# Sequence changes in a minibinder against a bacterial STAS domain-containing protein

The target is a STAS domain-containing protein from bacteria.

Target sequence: MEINTINGENYVVFQIIGNFDQHGAMYLRNVLINEYLIGETVPAEMPHVIFDFTQIDSISSSGIGLLASLQRTFNKSNKLLSLAKIPHSLQQILKVANLIGVFTIYKNIEEAVADKRPEN

Starting binder sequence: MRKYTREEIERIAEERRGFLEDIFRDLGELIKDQFEKQKISPEKQREMRDLLERLKEEGVKEIERNVAQL

Here is the predicted structure of the unmutated complex.
């Protein structure tokens, strides 16, 4: 798994490339801890964090578990985490687990960086 | 040599199992919160718990395969 980082003024995008498996999940967690200080809490100055799945090949249960763990951490810190371009398989699992409403999900990265959430 | 000792392999396995336990504990809490917020039926609650257990079992098998290749 490869991670590309795009920094904006009020956001940071993590592009997830390849297989989001057990090894990739641990790698991403280590990058977030060591380079962004995202561990048990999210730093107060952390901008909108966006995971871009446009180039993902697969996601395993370890990848899904990490996303859930991160969402819980961001919720506790009152920080915004978003997912963009999630694969169909992930979308179906979130629906079955009744977690689709827990995540902030955008159809594309352009909407995520514009912070245009689905509204009324 | 790039080979791992038995002790190193066991440490890697333990670290990966600890990682798995952490993330699936958090997933379990998210699902539990949904039961409370949405008044999920007992049957749907069972289905969601069964999915969680299957996902965790897949993670354990993934760890076992990866460790066996060290």
């Amino acid at each position: 798994m490869e991670i590309n980082t795009i920094n904006g003024e009020n956001y940071v995008v993590f592009q997830i490339i390849g297989n989001f498996d057990q090894h990739g999940a641990m790698y991403l967690r280590n990058v977030l801890i060591n380079e962004y200080l995202i561990g048990e809490t999210v730093p107060a100055e952390m901008p909108h964090v966006i995971f871009d799945f446009t180039q993902i090949d697969s996601i395993s249960s370890s990848g899904i578990g990490l996303l859930a763990s991160l969402q819980r951490t961001f919720n506790k810190s009152n920080k915004l985490l978003s997912l963009a371009k999630i694969p169909h398989s992930l979308q179906q699992i979130l629906k079955v687990a009744n977690l689709i409403g827990v995540f902030t999900i955008y159809k594309n990265i352009e909407e995520a960086v514009a912070d245009k959430r689905p509204e009324n | 040599m790039r080979k791992y000792t038995r002790e190193e392999i066991e440490r890697i396995a333990e670290e990966r199992r600890g990682f798995l336990e952490d993330i699936f504990r958090d997933l379990g809490e998210l699902i539990k919160d949904q039961f409370e917020k949405q008044k999920i039926s007992p049957e749907k609650q069972r289905e969601m718990r069964d999915l969680l257990e299957r996902l965790k079992e897949e993670g354990v098998k993934e760890i076992e395969r990866n460790v066996a290749q060290l």

All structures and effects on binding described here are computational predictions, not measurements.

## 1. R16A and E29A

The R16A/E29A mutant ranks far lower than the starting design, which is the initial reference. In the binder's first helix, Arg16 lies against target Gln22 and Met26, and Glu29 against target Arg72. Alanine shortens both side chains, and the model cannot place the mutant reliably. This pair alone does not show which change matters.

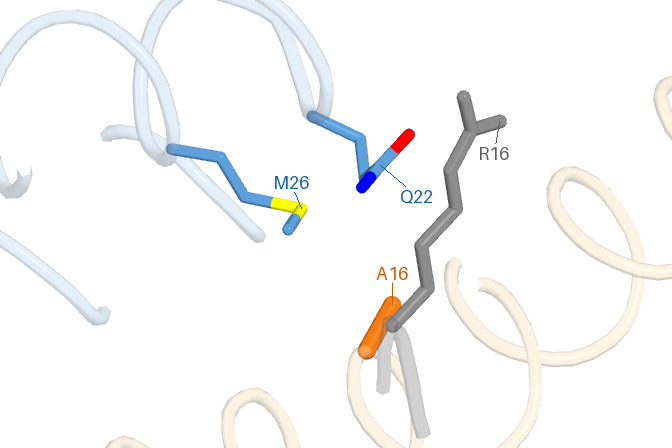
R16A overlaid on the reference pose near target Gln22 and Met26, with the old side chain gray, the new one orange and target residues blue. The close-ups each come from a single predicted structure, whose polar contacts are dashed; only those that persist from model to model count as bonds in the text.

## 2. F19Y and Q34A

Combining F19Y with Q34A gives a far lower rank. In the reference's first helix, Phe19 rests on target Ala25, Met26 and Arg29, while Gln34 meets target Val102. The mutant's placement is uncertain. Burying a new hydroxyl or losing the valine contact could each be costly.

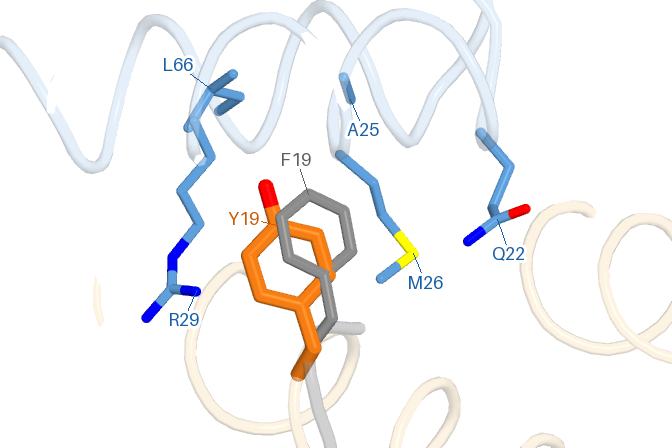
F19Y with target Gln22, Ala25, Met26, Arg29 and Leu66.

## 3. F24Y and E58M

With F24Y and E58M, the design ranks far lower. Binder Phe24, in the first helix, sits against target Ser61, which Glu58 of the second helix only grazes. The changes alter polarity on both sides of this serine, but no dependable binding arrangement emerges to explain the drop.

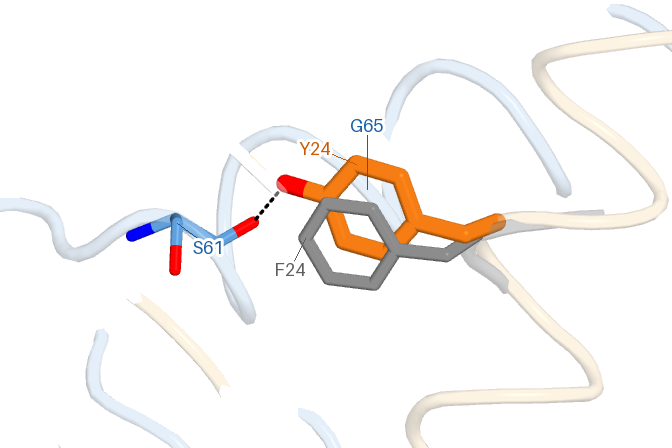
F24Y with target Ser61 and Gly65.

## 4. I40L

The I40L mutant ranks far higher and becomes the reference. Binder residue 40, in the loop between the helices, only brushes target Asn98 before and after, so its own contact does not explain the gain.

Elsewhere, binder Ile31 reaches target Ala97, binder Glu47 meets target Val96, and binder Glu58 hydrogen-bonds to target Ser61. The binder loses the Gly59 backbone bond to that serine and the contact of Ile63 with target Gln22. Moving the side-chain branch away from the backbone may let the helices settle differently.

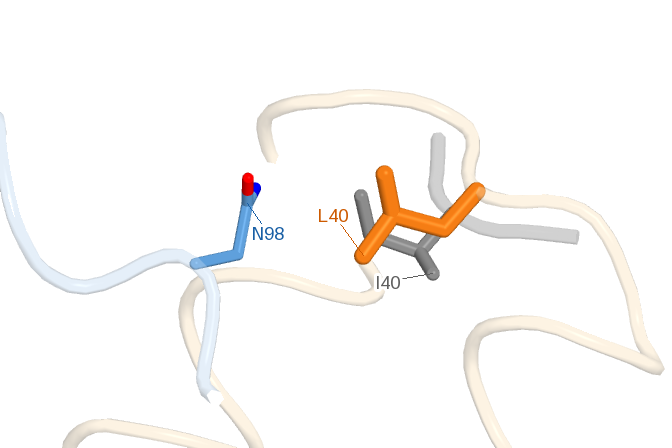
I40L beside target Asn98.

## 5. E62R

E62R ranks far lower than the new reference. Glu62, in the binder's second helix, lies close to the like-charged target Asp21, but also hydrogen-bonds to target Ser60, Ser62 and the Gln22 backbone. Arginine would complement the aspartate's charge, yet the mutant has no reliable pose. The carboxylate's ability to accept hydrogen bonds probably outweighs the repulsion.

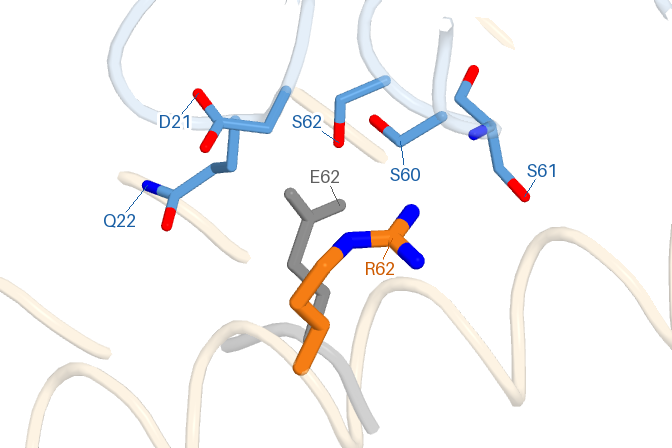
E62R overlaid on the reference pose, with target Asp21, Gln22, Ser60, Ser61 and Ser62.

## 6. L30A and E58M

Pairing L30A with E58M also ranks far lower. Leu30, in the binder's first helix, covers target Ala68, Arg72 and Val102, and binder Glu58 bonds to target Ser61. Alanine offers less nonpolar surface, and methionine is a poor hydrogen-bond partner. Either could contribute, though the mutant's position is too uncertain to tell.

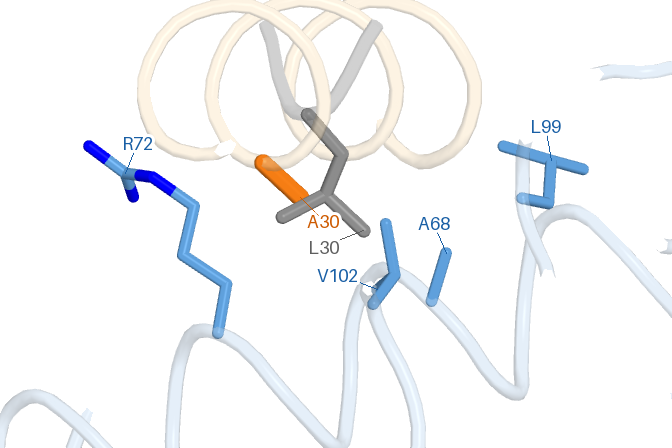
L30A with target Ala68, Arg72, Leu99 and Val102.

## 7. R16G and L27M

The mutant carrying R16G and L27M ranks higher, and both changes pass into the reference. In the binder's first helix, Gly16 keeps only a trace of the arginine's contact with target Gln22 and Met26, while Met27 rests on target Ala68 as leucine did.

Binder Phe24 gains target Gly65, and the binder's Gly59 backbone again bonds to target Ser61. The contacts of binder Ile31 with target Ala97 and binder Glu58 with target Ser61 disappear. Less bulk at 16 or more flexibility at 27 may improve the fit, but neither is isolated.

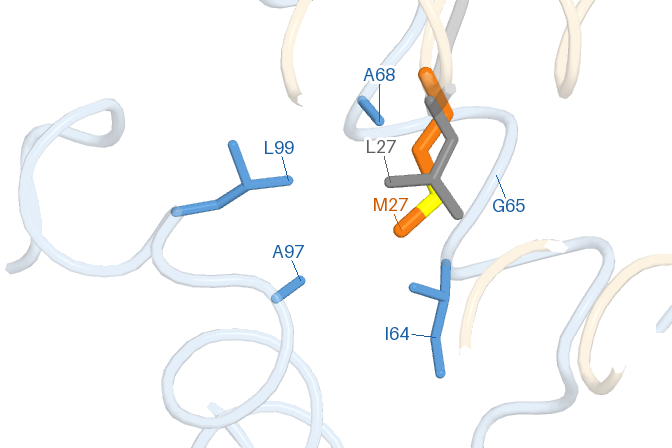
L27M with target Ile64, Gly65, Ala68, Ala97 and Leu99.

## 8. I31M

I31M ranks level with the reference and is not kept. In the binder's first helix, Ile31 touches target Leu99. The longer methionine reaches target Ala97 as well, and binder Met27 now meets Leu99. This hydrophobic patch appears to accept either side chain, with no predicted benefit from the extra contact.

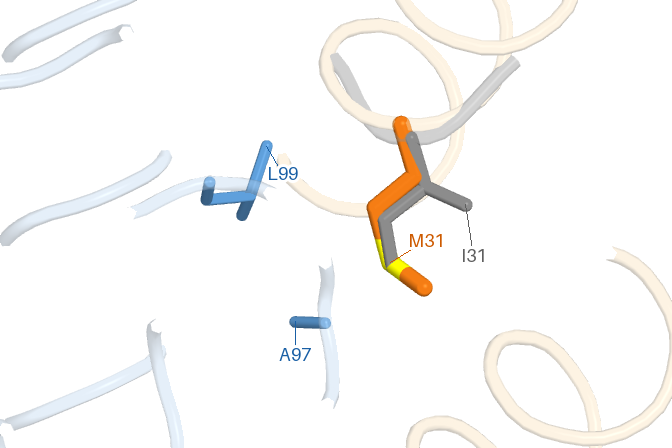
I31M with target Ala97 and Leu99.

## 9. E21D and I31M

Together, E21D and I31M leave the rank essentially unchanged. Binder position 21, in the first helix, has no persistent target contact with either acid, which may explain the tolerance. Binder Met31 and Met27 make the same added contacts as before, while binder Asn66 loses touch with target His23. The reference stands.

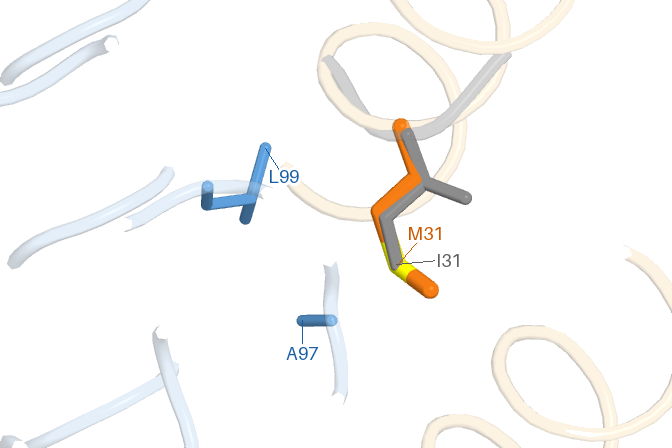
I31M in the E21D/I31M mutant, with target Ala97 and Leu99.

## 10. I31M and K32R

The I31M/K32R mutant ranks about the same as the reference and is not adopted. Binder Met31 again spans target Ala97 and Leu99, and binder Met27 touches the latter. The neighboring binder position 32 keeps its positive charge and engages the target with neither lysine nor arginine, consistent with a neutral change.

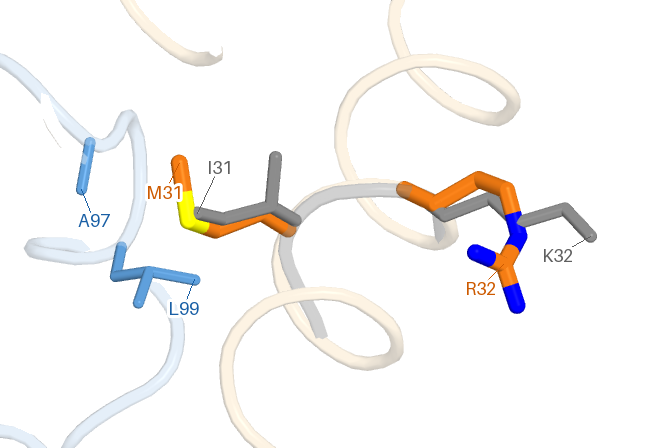
I31M and K32R with target Ala97 and Leu99.

## 11. G16A and F24L

G16A with F24L ranks far lower. Binder Ala16, like glycine, merely skims target Gln22 and Met26. Binder Phe24 lies across target Ser61 and Gly65, whereas leucine hardly reaches Gly65 and loses Ser61. The hydrogen bonds from binder Lys44 to the target Val96 backbone and from the binder Gly59 backbone to target Ser61 also vanish. A flat ring plausibly suits these small target residues better, although G16A may contribute.

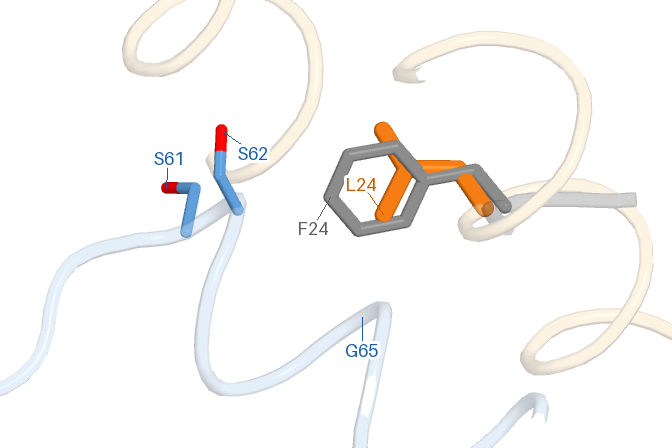
F24L with target Ser61, Ser62 and Gly65.

## 12. E15Y and N66M

A lower rank follows E15Y and N66M. In the binder's first helix, Tyr15 keeps the glutamate's contact with target Met26 and adds a hydrogen bond to target Asn30. In the second, Asn66 bonds to target Gln22 and touches target His23, but methionine holds neither. Losing the amide may cost more than the tyrosine adds.

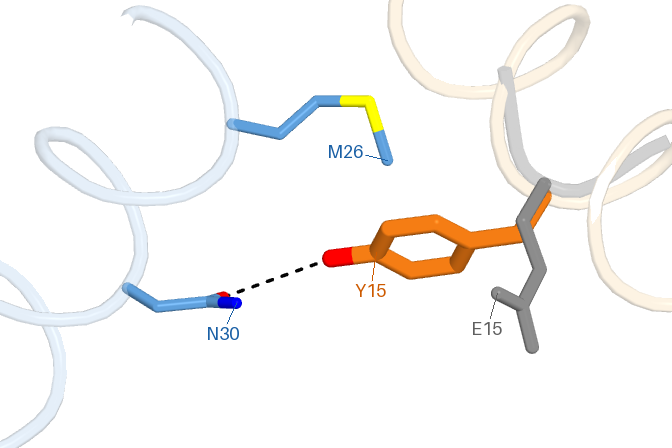
E15Y with target Met26 and Asn30.

## 13. I31T and L51I

The I31T/L51I mutant ranks far lower. Binder Thr31, smaller and more polar than isoleucine, nearly loses target Leu99. Ile51, in the binder's second helix, retains the leucine's contacts with target Val96 and Ala97. However, binder Lys44 and Glu47 release Val96, and binder Gly59 no longer bonds to target Ser61. Poorer hydrophobic coverage at 31 or altered branching at 51 could be responsible.

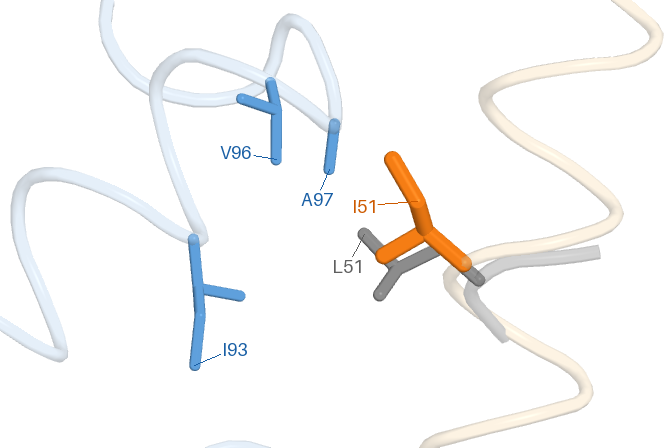
L51I with target Ile93, Val96 and Ala97.

## 14. E29A

On its own, E29A ranks far lower. Binder Glu29 lies against target Arg72, whereas alanine makes no lasting contact and the binder adopts a different pose. A long acidic side chain beside this arginine probably helps set the orientation. This change could by itself account for the drop in the R16A/E29A mutant.

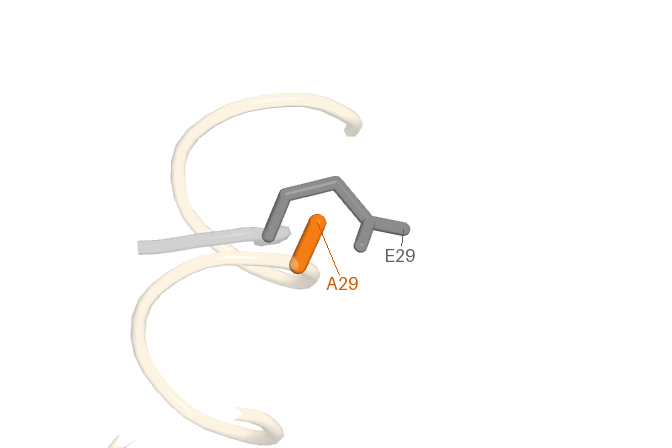
E29A with the previous binder overlaid on the new pose, where no target residue is close enough to be drawn.

## 15. E15Q and M48L

E15Q plus M48L ranks on a par with the reference, which is retained. Binder Gln15 touches target Met26 more lightly than glutamate does. Leu48, in the binder's second helix, preserves the methionine's contacts with target Ala97 and Asn98. Binder Lys44 and Glu47 disengage from target Val96, suggesting that losing these contacts need not lower the rank.

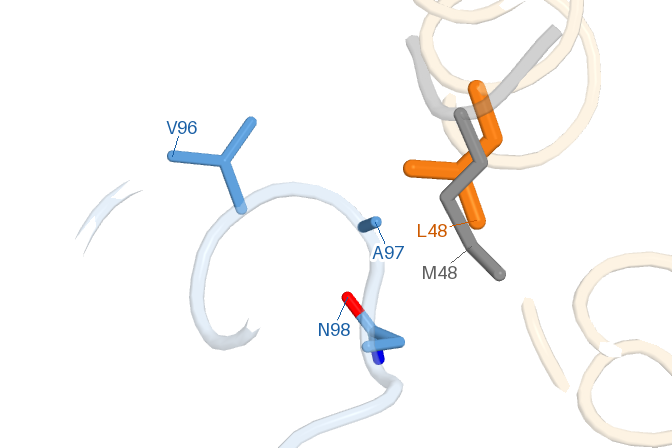
M48L with target Val96, Ala97 and Asn98.

## 16. L30H and N66L

With L30H and N66L, the rank is far lower. In the reference, binder Leu30 nestles among target Ala68, Arg72, Leu99 and Val102, and binder Asn66 engages target Gln22 and His23. The changes put a polar ring in a largely nonpolar site and remove a hydrogen-bonding amide. The model finds no convincing pose, and either change could be the cause.

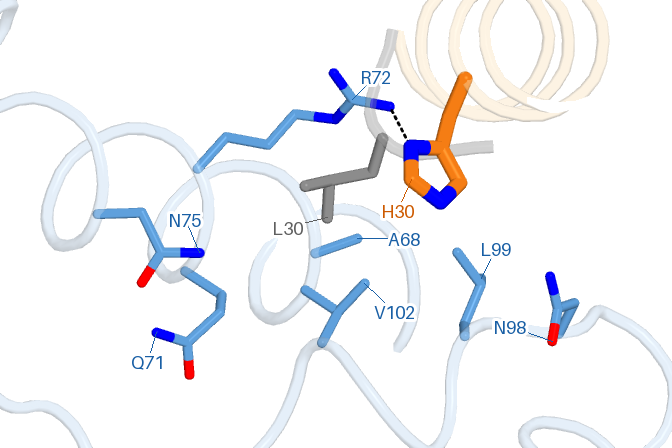
L30H with target Ala68, Gln71, Arg72, Asn75, Asn98, Leu99 and Val102.

## What the predictions favor

The best design carries R16G, L27M and I40L. It ranks far higher than the start and has a confidently predicted interface.

Best binder sequence: MRKYTREEIERIAEEGRGFLEDIFRDMGELIKDQFEKQKLSPEKQREMRDLLERLKEEGVKEIERNVAQL

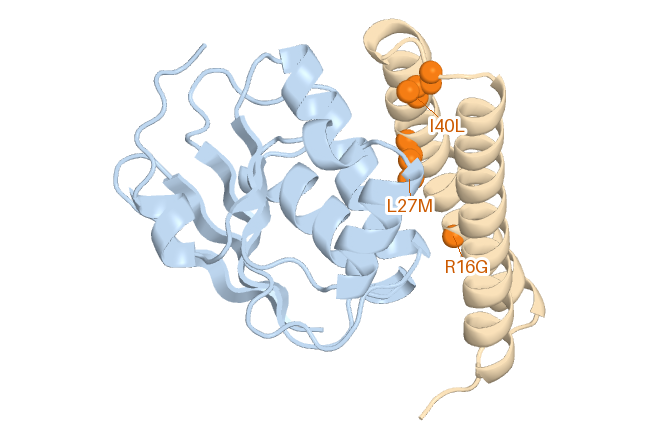
The final complex, with the target pale blue, the binder pale orange and the side chains that differ from the start as orange spheres.

Single changes give the clearest evidence. The predictions favor leucine over isoleucine at binder position 40, glutamate at 29 beside target Arg72, and glutamate at 62 bonding to target Ser60, Ser62 and the Gln22 backbone. They argue against truncating 29 or reversing the charge at 62.

The modelled hydrophobic face uses binder Phe19 against target Met26, and binder Ile23 and Phe24 around target Gly65. Binder Met27, Leu30 and Ile31 cover target Ala68, Leu99 and Val102, with methionine also accepted at 31. Binder Met48 and Leu51 cover the stretch from target Val96 to Asn98. Among the polar contacts, binder Asp22 and Asp26 form salt bridges with target Arg29 and Arg72, respectively, though neither aspartate is varied.

Paired changes suggest, less firmly, keeping phenylalanine at binder positions 19 and 24 and asparagine at 66, and avoiding small or polar side chains at 30 and 31. Conservative changes at binder positions 15, 21, 32 and 48 appear tolerated.